A tryptophan in a loop between two helices marks one end of this binding site, on a WXG100 family type VII secretion target from Heyndrickxia coagulans. From there a long strip of leucines and aromatic residues, edged with polar and charged side chains, runs along the helices. A 70-residue minibinder lays two helices of its own along that strip.

Target sequence: MNVPSDVLQAKDQNKNGPGADQNVFLHRLKKTKPSQLSTELSFTTAQKDKMMVAGQIRMTPEELKAKAQRYGNAGQQIEQLLRDLTNLQNELRGEWEGRAFQGFDDQFNQLKPKVQNFAQLMHDINTQLNKTADAVAQHDEELSRNFGLQ

Starting binder: MKKKKLKSAESALKSIYKKLEKLIYFDFDDLEEYVPEYYDEVQREFDEIDEEFNPIPKKFAKIMKKEKKK

Backbone model:
Amino acid sequence: MNVPSDVLQAKDQNKNGPGADQNVFLHRLKKTKPSQLSTELSFTTAQKDKMMVAGQIRMTPEELKAKAQRYGNAGQQIEQLLRDLTNLQNELRGEWEGRAFQGFDDQFNQLKPKVQNFAQLMHDINTQLNKTADAVAQHDEELSRNFGLQ
Amino acid sequence: MKKKKLKSAESALKSIYKKLEKLIYFDFDDLEEYVPEYYDEVQREFDEIDEEFNPIPKKFAKIMKKEKKK
Repeated sequence: MNVPSDVLQAKDQNKNGPGADQNVFLHRLKKTKPSQLSTELSFTTAQKDKMMVAGQIRMTPEELKAKAQRYGNAGQQIEQLLRDLTNLQNELRGEWEGRAFQGFDDQFNQLKPKVQNFAQLMHDINTQLNKTADAVAQHDEELSRNFGLQ
Repeated sequence: MKKKKLKSAESALKSIYKKLEKLIYFDFDDLEEYVPEYYDEVQREFDEIDEEFNPIPKKFAKIMKKEKKK
């Protein structure tokens, strides 16, 4: 959070109570530098033009599967960190009472499912990238020629 | 005692946030080309997490003050 590039601390567009979320919107824009009008993996007729022309192959099926594995690993790591946080929360709850802790505890309880959803998204992306890798491999057979080459 | 465990909880939260941020900034850009339908959803989920995360440091500080106020 406090480390995000270009966002916060410094100039930050706005941080009236650090909850303004303008930084988050600029966040998305900043990462889209690849600006790839390339395919969204629509494997229509045009896709082979994008896959092979220009040395096009942006990622091979193997590279896609390796990236998918990174997302699966990230999901697992996030879930492990979340489990550590939950253990600490439970210990704090046993030693700390009062309305201030309840407010914190409620915030943690609201945060935990969202982080778990994010970890699940990583697993879903892992699955989807493996499917995409398989599809690309089939269309690589097209690159070697027409449909009959298989 | 309680302060140490609170610091550990903060540290764990920071680690989770840094992990998500790294995915968004460095690893996910490549996915926009290949799984664009996930791009918007991941951004939206991160935005929601960021909103939930932002007030937690202030809540930690409030807990410390409530301890002496009662």

Every structure and every effect on binding described here is a computational prediction, not a measurement.

The binder's first helix runs from target Trp96 past Leu92, Leu88 and Leu85 to Tyr71. Its second helix returns along target Ile125, Phe118, Lys114 and Phe104. Each design is made from, and compared with, the best so far, which I call the parent.

The first design carries E51F, and its predicted affinity roughly matches the parent's. Binder Glu51, in the second helix, has no lasting contact with the target, and neither does the phenylalanine, although the pose shifts. The added hydrophobic surface apparently finds nothing to bury itself against, and the starting binder remains the parent.

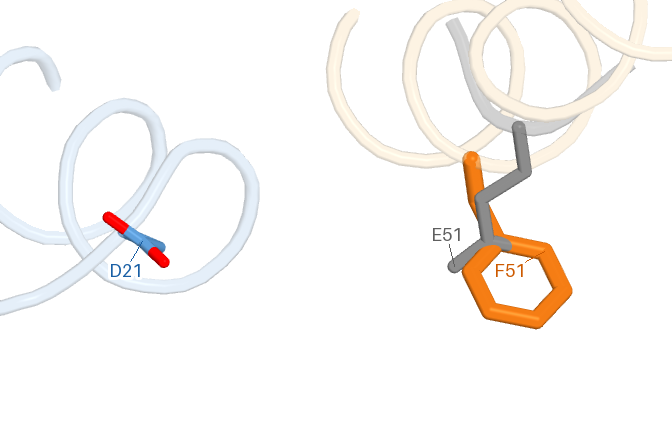
E51F near target Asp21, with the old side chain in gray, the new one in orange and target residues in blue. Each close-up shows one of several predicted models, with close polar atoms joined by dashes; the description keeps to bonds found in a majority of the models.

Against the parent, K2R, S15F, Y25D and E48D together are predicted to make a poorer binder. Arg2 only grazes target Trp96 and loses the lysine's hydrogen bond to the backbone of target Glu95. The shorter Asp48 gives up a salt bridge to target Lys114. Phe15 meets target Leu81 just as serine did, and position 25 goes from marginal contact to none. The lost polar contacts are plausible causes, but the four substitutions cannot be separated, and all are dropped.

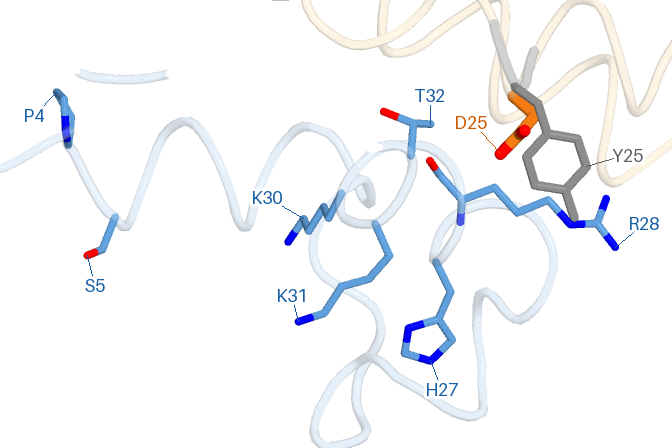
Y25D, with target Pro4, Ser5, His27, Arg28 and Lys30 among the residues drawn.

Predicted affinity for the F28Y, V35F design goes up. In the loop between the binder's helices, Phe35 keeps the valine's contacts with target Gln128 and Leu129 and reaches Thr132 as well. Tyr28 still lies against target Tyr71, losing a backbone hydrogen bond to it but adding contact with target Leu29. Larger side chains may fill this end of the site better, though the first helix also resettles, gaining contacts near target Leu81 and losing some at Glu91 and Leu92. This design becomes the parent.

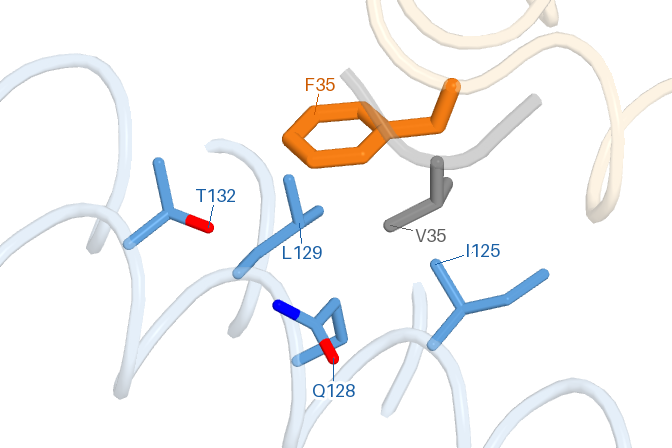
V35F beside target Ile125, Gln128, Leu129 and Thr132.

With K2W and E52L, modelled binding falls sharply. Trp2 touches target Trp96, as the lysine does in this parent. Leu52, in the second helix, keeps the glutamate's contacts with target Gln110, Leu111 and Lys114 but cannot make its side-chain hydrogen bond to Gln107. Removing an acid beside a target lysine may also cost something. These local changes hardly account for so large a drop, and the pose moves too. Neither substitution is kept.

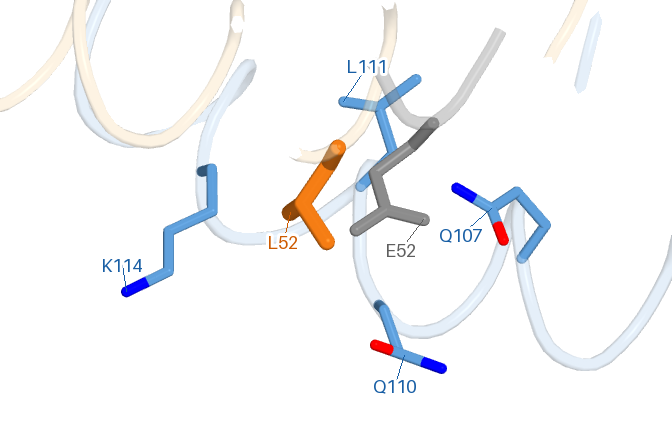
E52L among target Gln107, Gln110, Leu111 and Lys114.

The design combining I24V, F35V, D47E and D50K has lower predicted affinity than the parent. Returning to valine at 35 gives up target Thr132, while Val24 trades target Phe25 for Phe118. In the second helix, Glu47 loses target Leu26, and Lys50 loses a faint contact with target Gln22. The result fits a preference for a large residue at 35 without proving it, and the parent stands.

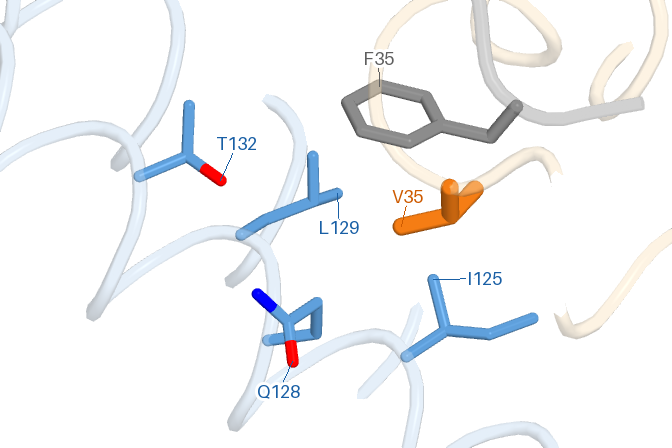
F35V with target Ile125, Gln128, Leu129 and Thr132.

D50A and F53T are predicted to leave the binder poorer than its parent. Asp50 only brushes target Gln22, so alanine has little to lose directly. Thr53 still meets target Leu111, but offers it much less nonpolar surface than a phenyl ring. That seems the likelier cost, although binder Leu6 also leaves target Trp96 as the pose shifts. Both are discarded.

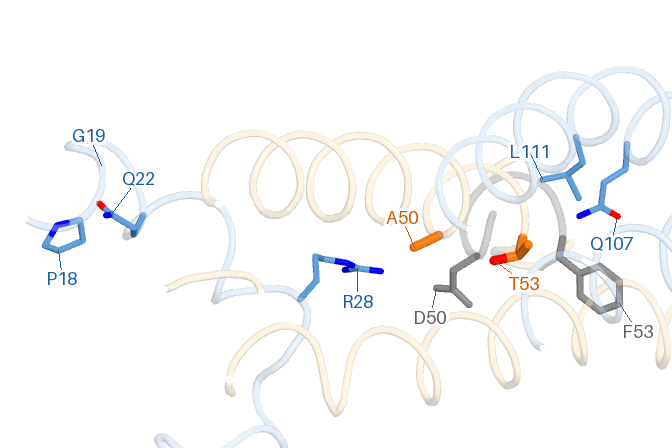
F53T and D50A, with target Gln22, Gln107 and Leu111 among the residues drawn.

For K2L, F26M, D27A and Q43D, predicted affinity rises. Leu2 offers target Trp96 an uncharged neighbour. Met26, late in the first helix, stays against target Arg70 and Tyr71, lets go of Ala74 and gains a backbone hydrogen bond to Tyr71. Ala27 replaces an aspartate that was only weakly engaged, while Asp43 loses the glutamine's hydrogen bond to the backbone of target Leu29. Elsewhere binder Lys5 recovers its salt bridge to target Glu91, and binder Leu6 returns to target Leu92. No single substitution can claim the gain, and all four pass into the new parent.

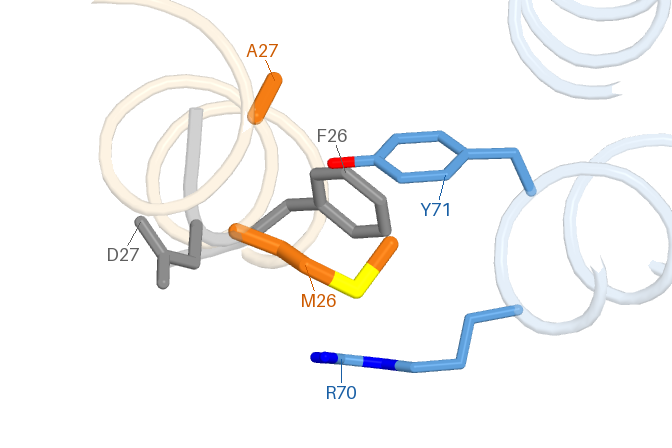
F26M and D27A beside target Arg70 and Tyr71, with the old binder laid onto the new pose.

With Y28V and E32D, computed binding stays put. Both sit late in the first helix, and both lose touch with target Lys33, which Tyr28 grazed and Glu32 held in a salt bridge. The salt bridge from binder Asp30 to target Arg70 also goes, while binder Ala27 gains a backbone hydrogen bond to target Tyr71. These peripheral charge pairs seem dispensable, as solvent-exposed ones often are. The parent is retained.

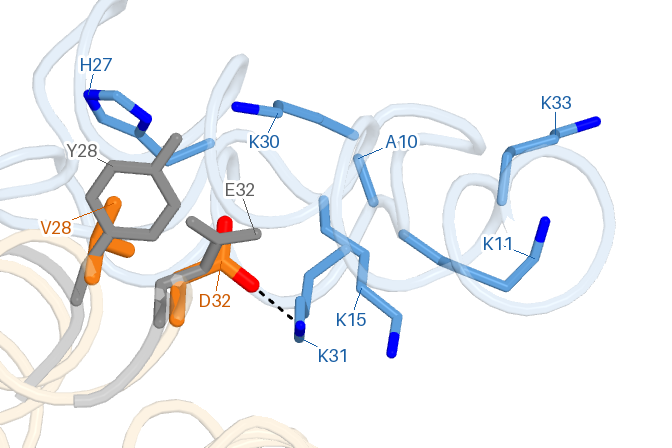
E32D and Y28V near target His27, Lys30, Lys31 and Lys33.

The L2Y design about equals the parent in predicted affinity. The tyrosine leaves target Trp96 for the neighbouring Glu97, and binder Leu6 loses Trp96 too. That this costs so little suggests the tip of the first helix is not tightly constrained. Leu2 stays.

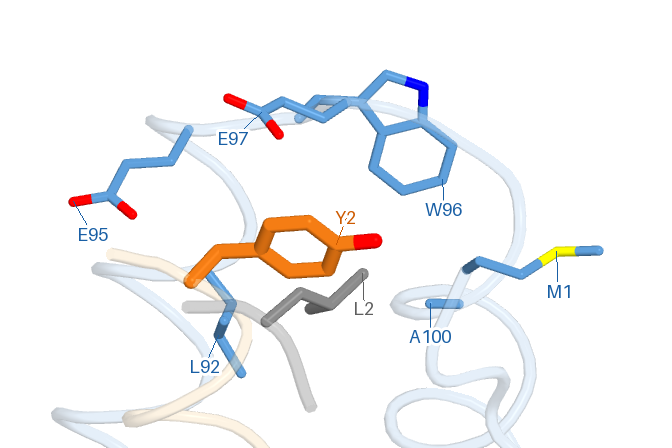
L2Y with target Leu92, Glu95, Trp96, Glu97 and Ala100.

L2H is expected to leave the binder essentially unchanged in affinity. Histidine keeps the contact with target Trp96 and hydrogen-bonds to the backbone of target Glu95, as the starting lysine did. A bond at an exposed helix end competes with water, which may be why it brings no advantage. Leucine is again retained.

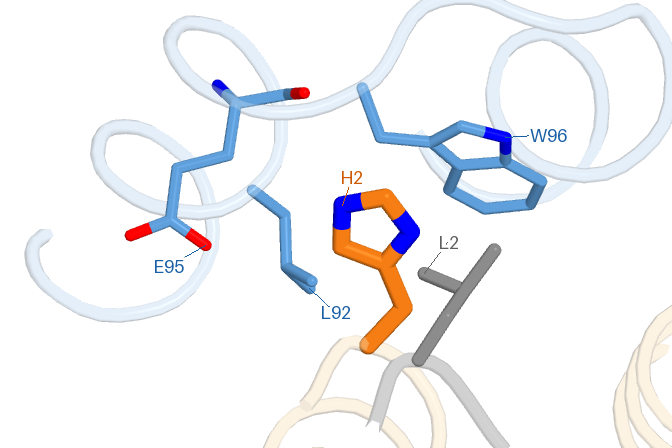
L2H beside target Leu92, Glu95 and Trp96.

Predicted affinity for L13F stays about the same. Binder Leu13 faces target Leu85 and Phe108 in the hydrophobic strip, and phenylalanine keeps both while reaching Phe104 and Leu111. There is evidently room for the ring in the shifted pose, but the extra contacts bring no clear benefit, perhaps because leucine already covers this patch adequately. It is not carried forward.

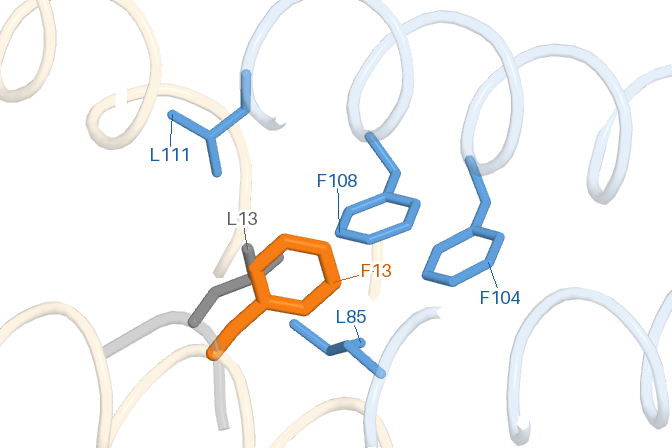
L13F among target Leu85, Phe104, Phe108 and Leu111.

D29N makes no real difference to modelled binding. Neither the aspartate nor the asparagine, late in the first helix, holds a contact with the target, so the charge seems to matter little here. The parent keeps Asp29.

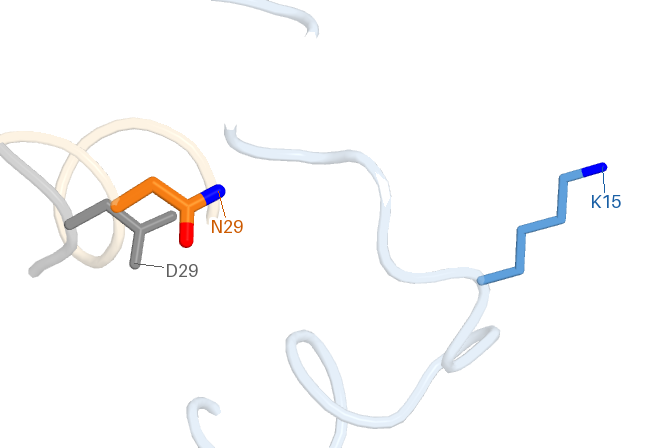
D29N near target Lys15.

The I63L design is predicted to bind about as well as the parent. Near the end of the second helix, Ile63 rests against target Trp96 and Phe104, whereas leucine meets Ala100. One aliphatic side chain appears able to stand in for the other despite the change of partners. Ile63 remains.

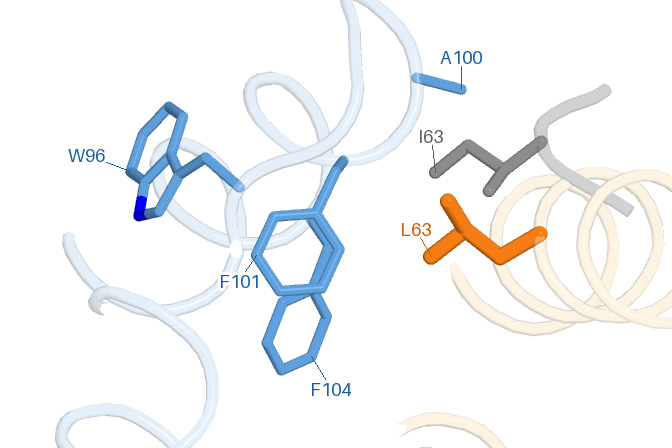
I63L with target Trp96, Ala100, Phe101 and Phe104.

E32K with E37D is also predicted to give an unchanged binder. Reversing the charge at 32 removes the salt bridge to target Lys33, and Asp37, early in the second helix, gains only a glancing contact with target Thr45. This is further evidence that the Lys33 pairing contributes little. Neither substitution is adopted.

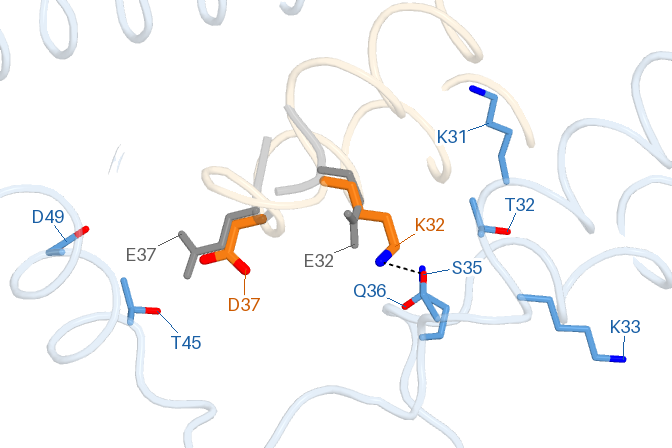
E37D and E32K, with target Lys31, Lys33 and Thr45 among the residues drawn.

Predicted affinity for the L23M, A27N, L31A, E41Q design goes down steeply. Ala31 is too short to reach target Ile125 and Leu129, which the leucine covered. Met23 keeps target Ala74, Phe118 and Met122 but loses Ile78. Asn27 and Gln41 contact much what their predecessors did. Binder Phe35 moves from target Thr132 toward Tyr71 and Ile125, as though filling the vacancy. I suspect the lost hydrophobic packing, especially at 31, though nothing isolates it. The parent stands.

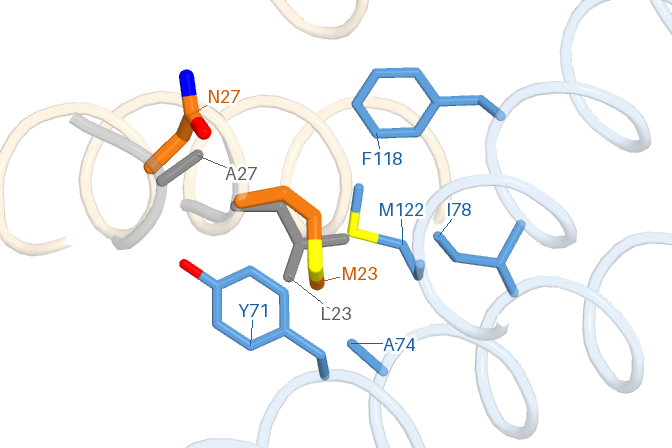
L23M and A27N with target Tyr71, Ala74, Ile78, Phe118 and Met122, the old binder laid onto the new pose.

With A9Q alone, computed binding goes up. Binder Ala9, in the first helix, points into a cluster of target residues that it scarcely reaches. Glutamine extends against Leu85, Leu88, Leu92 and Phe104 there, and its amide hydrogen-bonds to Gln89 and the backbone of Leu85. The pose holds. The likely explanation is that the side chain fills a gap while finding partners for its polar tip, offsetting the usual cost of burying an amide. This design becomes the parent.

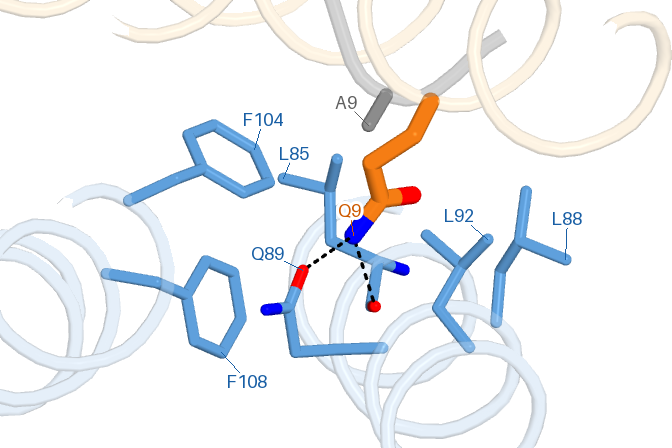
A9Q among target Leu85, Leu88, Gln89, Leu92, Phe104 and Phe108.

The design with Y17L, K19R, E48R and P55F has decreased predicted affinity. Position 17 has no steady contact either way, and Arg19 preserves the lysine's hydrogen bond to target Gln77. In the second helix, Phe55 loses the proline's contact with target Gln107, and Arg48 puts a positive charge near target Lys114, though it only skims it. Either could hurt, as could reshaping the helix by removing its proline. None is kept.

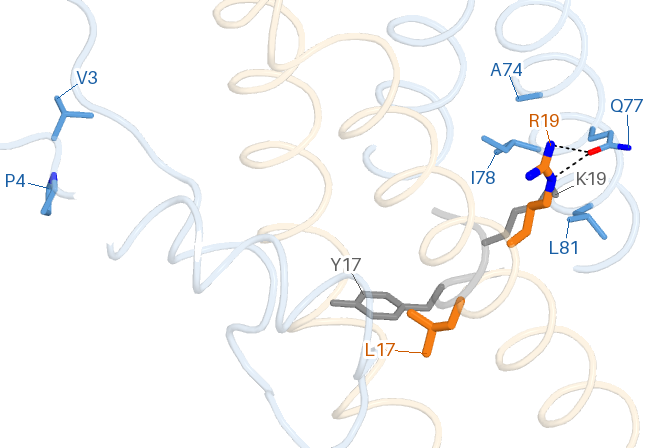
K19R and Y17L, with target Ala74, Gln77, Ile78 and Leu81 among the residues drawn.

K5V, E48V, E52R and E67Y together are predicted to make a poorer binder than the parent. Val5 touches target Glu91 and Leu92 but forfeits the lysine's salt bridges to Glu91 and Glu95. Arg52 replaces a salt bridge to target Lys114 with a like-charge encounter and loses the hydrogen bonds to Gln107. Val48 lies against that same lysine, and Tyr67 is as marginal at target Trp96 as the glutamate was. Lost charge complementarity on both helices is the natural reading, and the substitutions are dropped.

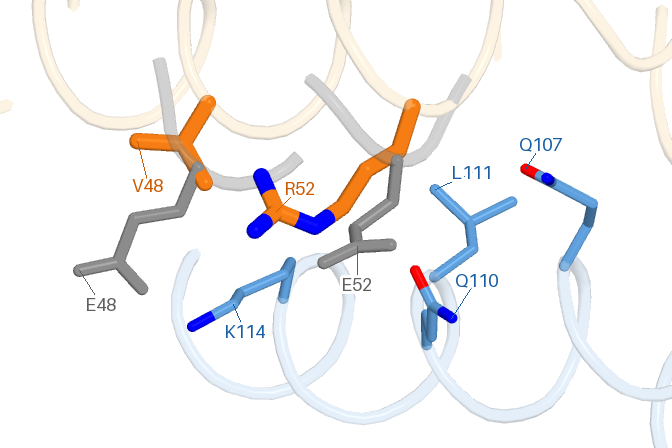
E52R and E48V beside target Gln107, Gln110, Leu111 and Lys114.

The best design overall is therefore the A9Q design, which also carries K2L, F26M, D27A, F28Y, V35F and Q43D. It is predicted to bind far better than the starting binder, with a confidently modelled interface.

Final binder: MLKKKLKSQESALKSIYKKLEKLIYMAYDDLEEYFPEYYDEVDREFDEIDEEFNPIPKKFAKIMKKEKKK

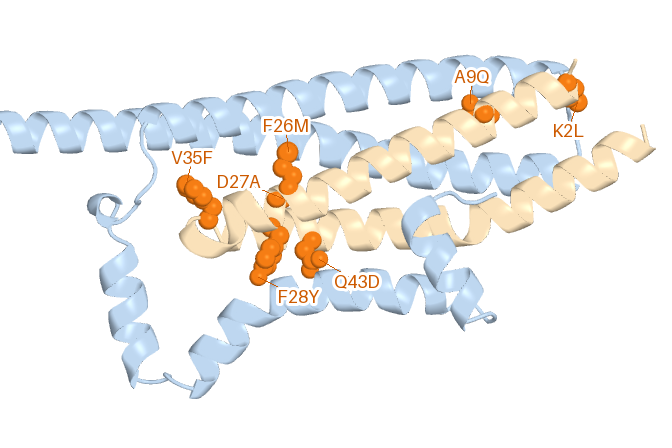
The final complex, with the target in pale blue, the binder in pale orange and side chains that differ from the start as orange spheres.

The predictions favor continuous hydrophobic cover along this target. Binder Leu6, Leu13, Ile16, Leu20 and Leu23 follow the strip from target Leu92 to Met122, with binder Ile49, Phe53 and Ile63 alongside. At the far end, binder Leu31 and Phe35 cover target Ile125, Leu129 and Thr132, and binder Met26 lies against target Tyr71. Designs that shrink 31, 35 or 53 all fare worse, though always with other substitutions present. The clearest single preference is at position 9, for a glutamine that both reaches the target's leucines and hydrogen-bonds to Gln89.

At the edges, the predictions favor lysine at 5, facing target Glu91 and Glu95, and glutamate at 52, facing target Gln107 and Lys114. They argue against positive charge near Lys114, and every design that replaces binder Glu48 or Glu52 loses ground, again in combination with other changes. Position 2 accepts leucine, tyrosine or histidine, 13 takes leucine or phenylalanine, and 63 takes isoleucine or leucine. The substitutions tried at 29, 32, 37 and 51 offer no predicted gain.